A minibinder against flagellar protein FliL from Alphaproteobacteria

Target sequence: MPLRLYPHGLCRKKKGEAAAAAPIYVELTPMTVPLLRDGYVSGSFHLRLNLAATDAEAKTEINRLMPRLEAAYLANLSDLSEQFIRPGESVDLDIIKMILQSTTDRLLGQGVANLLIVETSVRR

Starting binder sequence: HSEKELLKKYFKEMIEEMANNPKSLPKKYKTPSSVRKKIRMLRYLYKKLQIDDEEFKKNYKKVIKALEKILKKLESQ

A model of the two together, with the target as the first chain:
């Protein structure tokens, strides 16, 4: 992590070692998203997510914002389920990761946590 | 900044990585179904995000052509 703290002249230093610290993992409650096709429920999408926090401050912020993070993940997955998730097909994890990481960064800031998809399944 | 702008950034990075590592694609996409799904998802995001970047558009076209070649090879088996 570079020593640059901000681009706008405000100096906020985090004095880190050259070697990266091990991430701190936070487990989210398992999620279930109903899959809709033309207004009908065609199945459900289940997923388990972790957040890899860069440090203890990040973990504290994750825990504080957990209800908002989970609600935002559910909302984004629900909005996209008709487009990206089809029963009988494998799930495109790269795309799901990209979407959920964008949500993560909006709520926490970039570089604070890495979203990890631990497990997924699609049921009819 | 905005969630859409973050998604544009990450989609550009994904496409650039795929374009720069074409030999990894046949190793990852081994069935016609997996290739068709990937093409469908990439085309959807390309249309949705409307990224106005000529280097990105070049990389995107390269990735789609590579995946289509893989698909045709798999379907001929």

All structures and outcomes below were computed, and none was measured in an experiment.

Design 1. His1Tyr + Phe11Thr. The binder's N-terminal His1 had grazed target Gln110, and its Phe11, in helix 1, had rested against target Met98. This variant's affinity was estimated to be lower than that of the starting binder, which remained the running best. Tyr1 only brushed the target, and Thr11 scarcely reached Met98. Lost hydrophobic cover of that methionine was a plausible cause, although neither change was tested alone.

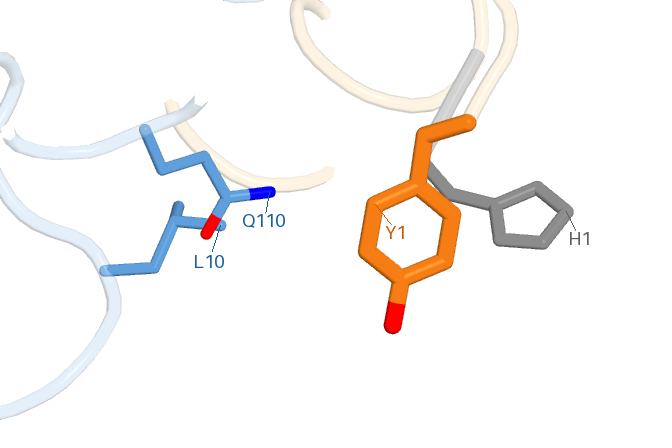
His1Tyr near target Leu10 and Gln110, with the old side chain gray, the new one orange and target residues blue. Each close-up shows one of several predicted models, with close polar atoms joined by dashes; the discussion ignores those that don't recur across predictions.

Design 2. Lys37Gln. In binder helix 3, Lys37 had hydrogen-bonded to target Ser90, including its backbone. The change produced much tighter predicted binding and was carried forward. Gln37 hydrogen-bonded to the backbone of target Phe84, Ser90 and Asp92 and touched Val91, while binder Tyr10 gained a bond to target Gln110. An amide can both donate and accept hydrogen bonds, which probably suited this exposed backbone better than lysine's donor-only amine.

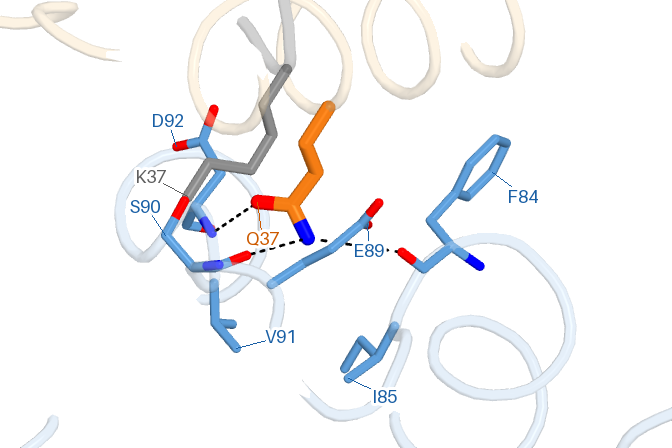
Lys37Gln with target Phe84, Ser90, Val91 and Asp92.

Design 3. Tyr10His. Tyr10, in binder helix 1, had lain along target Met98, Gln101 and Ser102 and hydrogen-bonded to Asp105 and Gln110. With this change, binding would probably be severely compromised, and it was dropped. His10 retained only the Met98 contact. The smaller ring was apparently too short to cover the target helix and reach its polar side chains as tyrosine had.

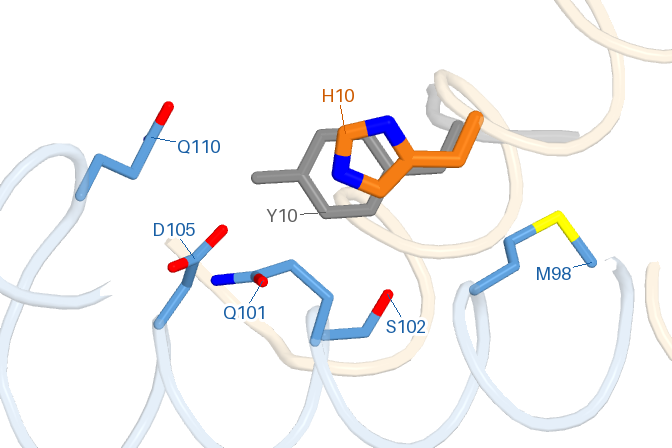
Tyr10His with target Met98, Gln101, Ser102, Asp105 and Gln110.

Design 4. Met14Phe + Arg40Lys. Met14, in binder helix 1, had contacted target Asp94, Ile95 and Met98; Arg40, in helix 3, had touched target Phe84 and formed a salt bridge with Glu89. The predicted affinity roughly equaled that of the running best, so the pair was not adopted. Phe14 covered the same patch, and Lys40 kept Phe84 but not Glu89. Binder Gln37 lost its bonds to target Ser90 and Asp92, while binder Lys38 gained a salt bridge to target Asp94, perhaps in compensation.

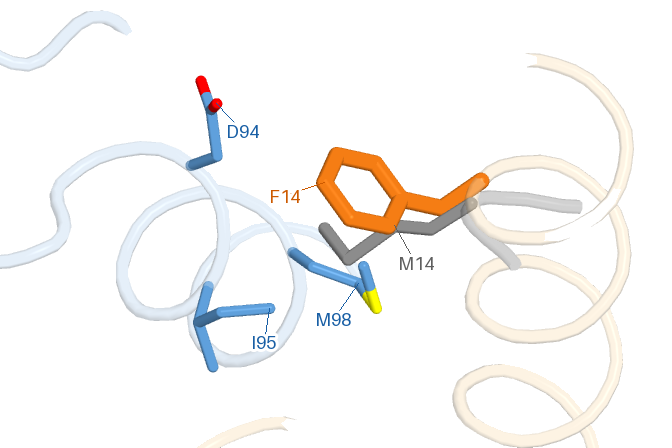
Met14Phe with target Asp94, Ile95 and Met98.

Design 5. Lys38Gln. Lys38, in binder helix 3, had lain against target Asp92 and formed a salt bridge with it. This variant's affinity was estimated to be far below that of the running best, and it was discarded. Gln38 made only glancing contact with target Asp92 and Ile95, though binder Tyr29 gained a hydrogen bond to Asp92. This acidic part of the target seemed to need a positive partner.

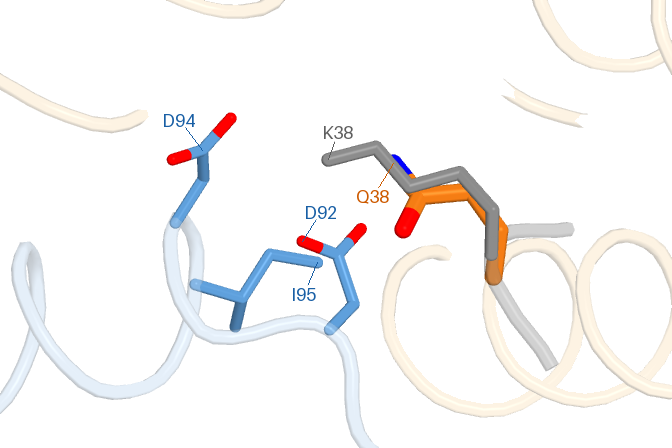
Lys38Gln with target Asp92, Asp94 and Ile95.

Design 6. Leu6Ile. Leu6, in binder helix 1, had sat against target Asp105, Arg106 and Gln110. The change left predicted binding essentially unaltered and was not retained. Ile6 exchanged Gln110 for target Ser102, so either aliphatic shape appeared to fit. Binder Tyr10 lost its hydrogen bond to Gln110, suggesting that this bond was dispensable.

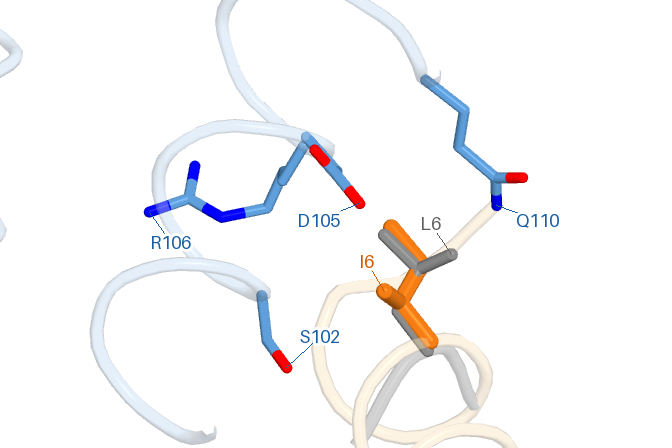
Leu6Ile with target Ser102, Asp105, Arg106 and Gln110.

Design 7. Tyr44Trp. Tyr44, in binder helix 3, had leaned on target Gln83 and Phe84. If this change were made, binding would probably be little affected, and the running best stood. Trp44 extended to target Leu80, while binder Gln37 lost touch with target Val91. The larger ring evidently fitted, but the added surface brought no clear benefit.

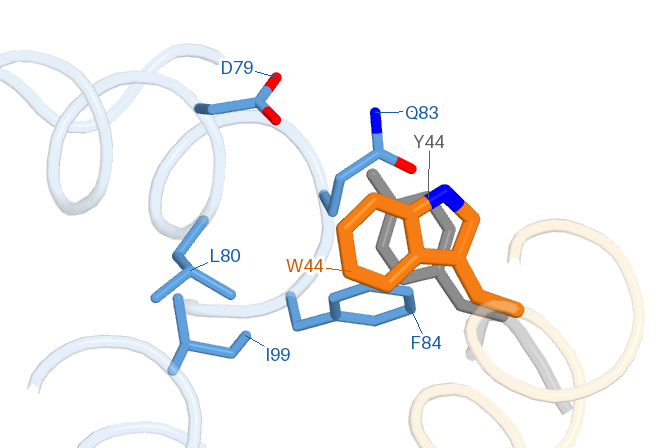
Tyr44Trp with target Leu80, Gln83, Phe84 and Ile99.

Design 8. Arg40Lys + Tyr44Trp. Binder Arg40 had bridged to target Glu89 and, one helical turn away, binder Tyr44 had met target Gln83; both had touched Phe84. The predicted affinity exceeded that of the running best, and both changes were carried forward. Lys40 gave up Glu89, while Trp44 contacted target Leu80, Gln83, Phe84 and Ile99 and hydrogen-bonded to Gln83. Binder Lys38 and Leu42 reached target Ile95, and binder Ser33 bonded to the target Ser90 backbone, although binder Gln37 released target Val91 and Asp92. Since neither change had helped in its earlier setting, the smaller lysine may have let the indole seat more fully.

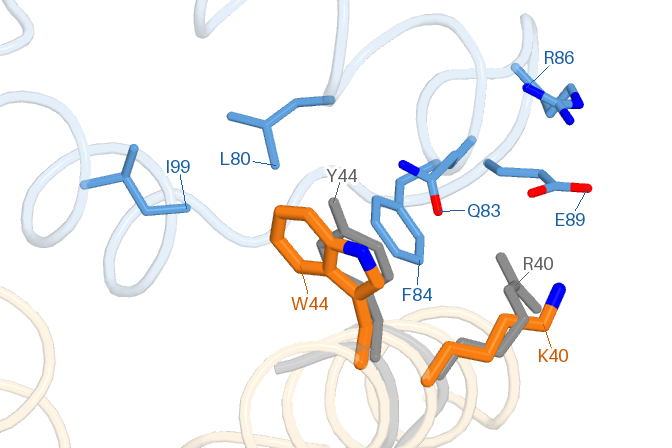
Arg40Lys + Tyr44Trp with target Leu80, Gln83, Phe84, Glu89 and Ile99.

Design 9. Tyr10His + Met14Phe. Binder Tyr10 had spanned the target from Met98 to Gln110, and binder Met14 had covered target Asp94, Ile95 and Met98. This variant's affinity was estimated to be lower than that of the running best, and neither change was kept. Phe14 preserved the methionine's contacts. His10 touched Ser102 and bonded to Asp105 but lost Met98, Gln101 and Gln110, making it the likelier culprit in light of design 3.

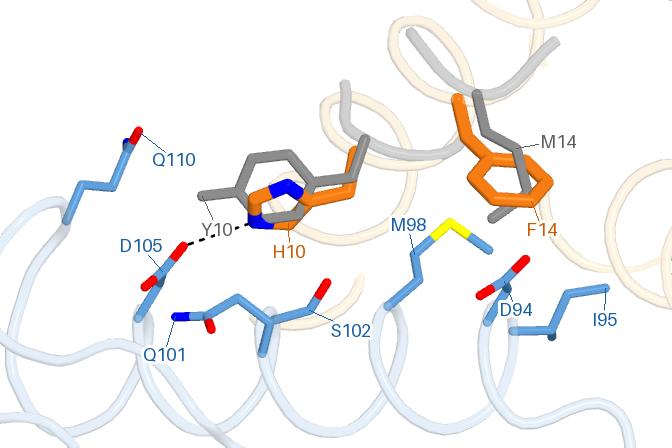
Tyr10His + Met14Phe with target Asp94, Ile95, Met98, Ser102 and Asp105.

Design 10. Leu6Phe + Lys28Arg. Binder Leu6 had contacted target Ser102, Asp105, Arg106 and Gln110; Lys28, in binder helix 2, had formed a salt bridge with target Asp94. The pair produced about the same predicted binding and was set aside. Phe6 kept leucine's partners, Arg28 made no lasting contact, and binder Glu3 lost its hold on target Ser102 and Thr103. Position 6 thus seemed tolerant of bulk, and the helix 2 salt bridge seemed nonessential.

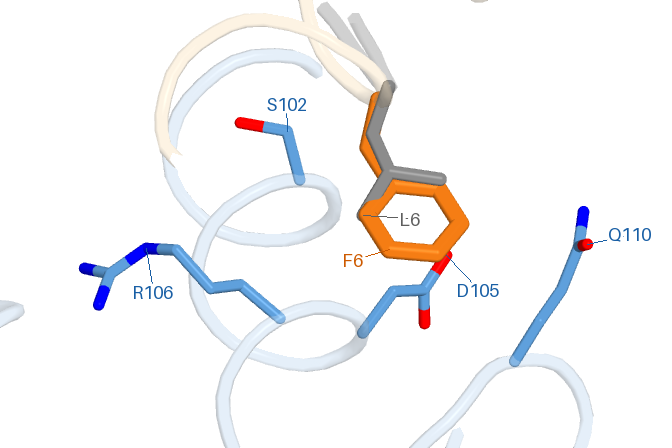
Leu6Phe with target Ser102, Asp105, Arg106 and Gln110.

Design 11. Tyr10His + Lys38Arg. Binder Tyr10 had hydrogen-bonded to target Asp105 and Gln110; binder Lys38 had paired with target Asp92 and touched Ile95. With these changes, binding would probably be compromised, and they were dropped. Arg38 added a salt bridge to target Asp94. His10 kept target Met98, Ser102 and Asp105 but missed Gln101 and Gln110, and the extra ion pair apparently could not offset the smaller ring.

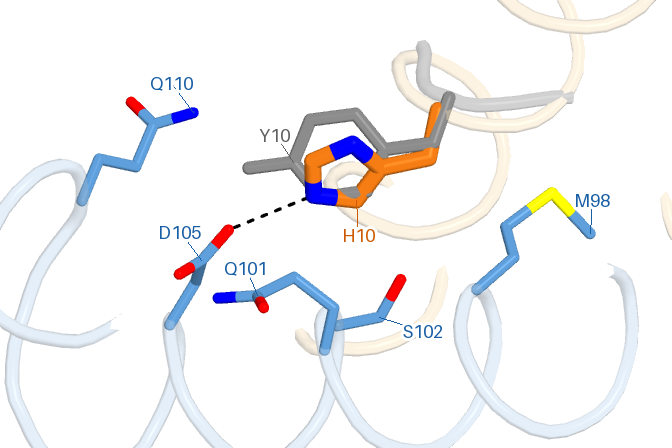
Tyr10His with target Met98, Gln101, Ser102, Asp105 and Gln110.

Design 12. Leu7Phe + Lys40Arg. Leu7, in binder helix 1, had nestled against target Met98, Ile99 and Ser102, and binder Lys40 against target Phe84. The predicted affinity trailed far behind that of the running best, which was retained. Phe7 touched the same residues. Arg40 left Phe84, bonded to the target Gln83 backbone and regained Glu89, but lay close to the like-charged target Arg86. Binder Ser33, Lys38 and Met14 also lost contacts. Charge repulsion or crowding by the phenyl ring could have been responsible; the two were not separated.

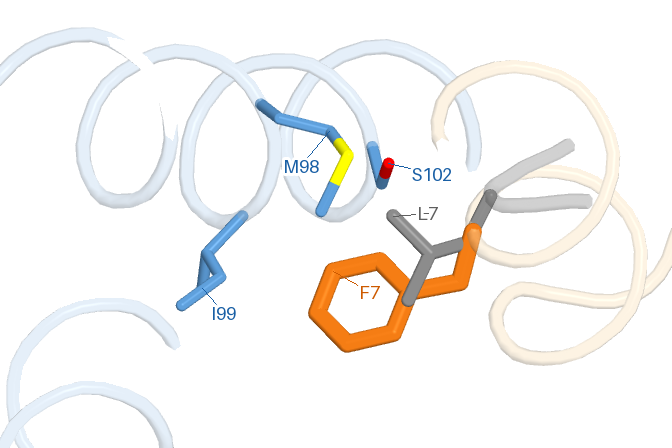
Leu7Phe with target Met98, Ile99 and Ser102.

Design 13. Ser34Ala + Lys38Arg. In binder helix 3, Ser34 had only skimmed target Ser90, while Lys38 had engaged target Asp92 and Ile95. This variant's affinity was estimated to be close to that of the running best, and it was not adopted. The Ala34 backbone hydrogen-bonded to Ser90, and Arg38 bridged to target Asp92 and Asp94, but binder Leu45 lost Ile95. Arginine appeared an adequate substitute, presumably because it preserved the charge.

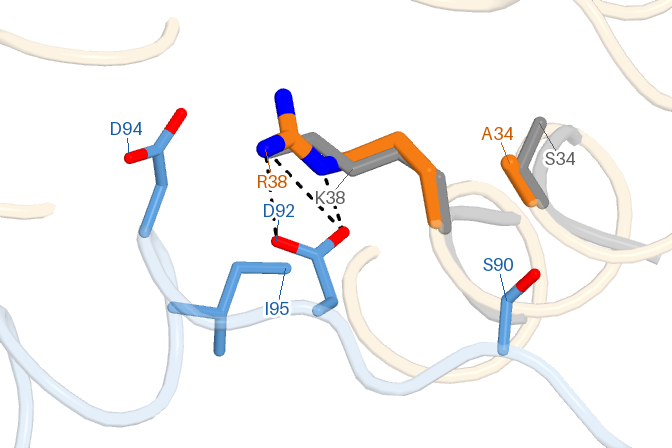
Ser34Ala + Lys38Arg with target Ser90, Asp92, Asp94 and Ile95.

Design 14. Lys38Arg + Met41Val. Binder Lys38 had contacted target Asp92 and Ile95, and Met41, also in helix 3, had lain against target Phe84 and Ile95. The pair produced weaker predicted binding and was discarded. Val41 still touched both residues, and Arg38 bridged to target Asp92 and Asp94. However, binder Arg38 and Leu42 no longer met Ile95, and binder Gln37 lost its bond to target Ser90. As Arg38 had been tolerated in design 13, the short, branched valine probably filled this hydrophobic site less well.

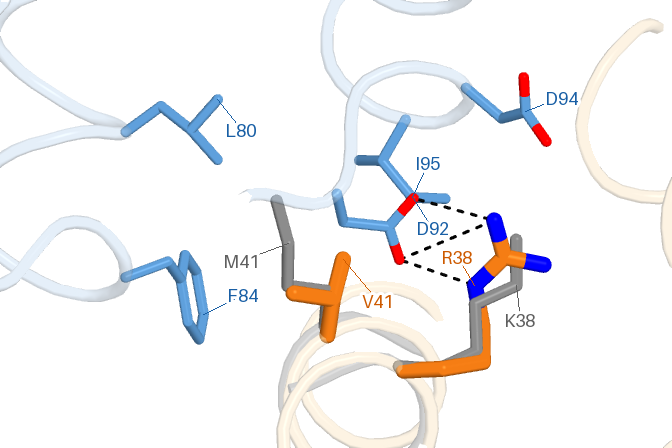
Lys38Arg + Met41Val with target Phe84, Asp92, Asp94 and Ile95.

Design 15. Tyr10Phe + Lys28Pro. Binder Tyr10 had hydrogen-bonded to target Asp105 and Gln110, and binder Lys28 had paired with target Asp94. If these changes were made, binding would probably be greatly compromised, so neither was kept. Phe10 retained the ring contacts but, lacking a hydroxyl, made no hydrogen bonds. Pro28 had no stable target contact, and binder Lys38 took over Asp94. The missing hydroxyl was a likely cause, although proline might also have disturbed helix 2.

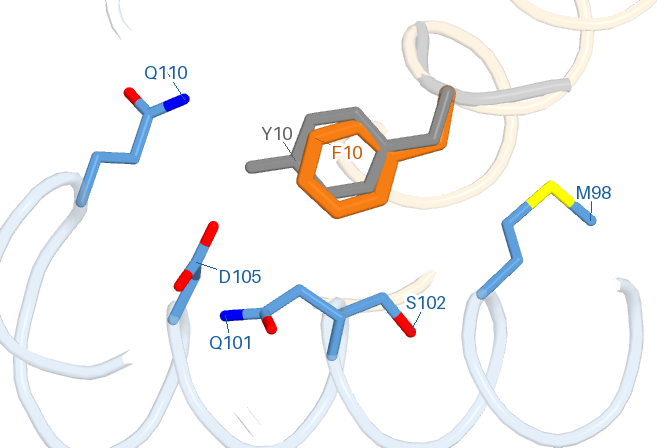
Tyr10Phe with target Met98, Gln101, Ser102, Asp105 and Gln110.

Design 16. Tyr29Asn. Tyr29, in a binder loop, had lightly brushed target Asp92 and Asp94. The predicted affinity about equaled that of the running best, and the change was not retained. Asn29 made no persistent contact. Binder Lys38 replaced Lys28 as the partner of Asp94, and binder Ser34 replaced Ser33 and Gln37 in bonding to target Ser90. These polar contacts appeared interchangeable.

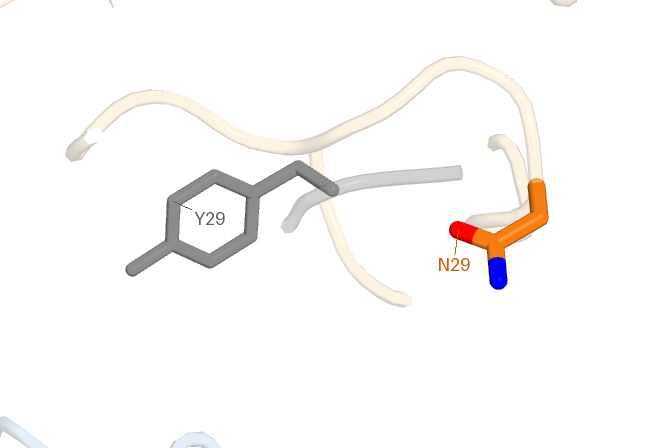
Tyr29Asn, with the old binder laid onto the new pose and no target residue near enough to draw.

The best overall was design 8, carrying Lys37Gln + Arg40Lys + Tyr44Trp. It had a confidently modelled interface and was predicted to bind much more tightly than the starting binder.

Final binder sequence: HSEKELLKKYFKEMIEEMANNPKSLPKKYKTPSSVRQKIKMLRWLYKKLQIDDEEFKKNYKKVIKALEKILKKLESQ

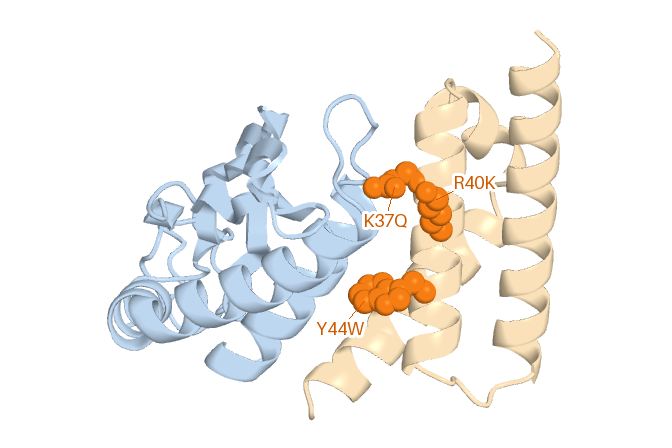
The final complex, with the target pale blue, the binder pale orange and side chains that differ from the start as orange spheres.

The predictions favored a binder that covered the target's hydrophobic surface and anchored its edges with polar groups. In binder helix 1, Leu7, Phe11 and Met14 covered target Met98 and its neighbors, Glu3 paired with target Arg106, and position 10 called for tyrosine, whose ring and hydroxyl together reached from target Met98 to Asp105. In binder helix 3, the predictions favored glutamine at 37 against the target backbone around Phe84 and Ser90, a positive charge at 38 facing target Asp92, methionine at 41 against target Phe84 and Ile95, and lysine at 40 combined with tryptophan at 44. Binder positions 6, 14, 29 and 34 appeared more permissive.

The changes most clearly to avoid, on these predictions, were histidine at binder position 10 and loss of the charge at 38. Thr11, Val41, Phe7 with Arg40, and Phe10 with Pro28 were also disfavored in the binder, though each was seen only in combination.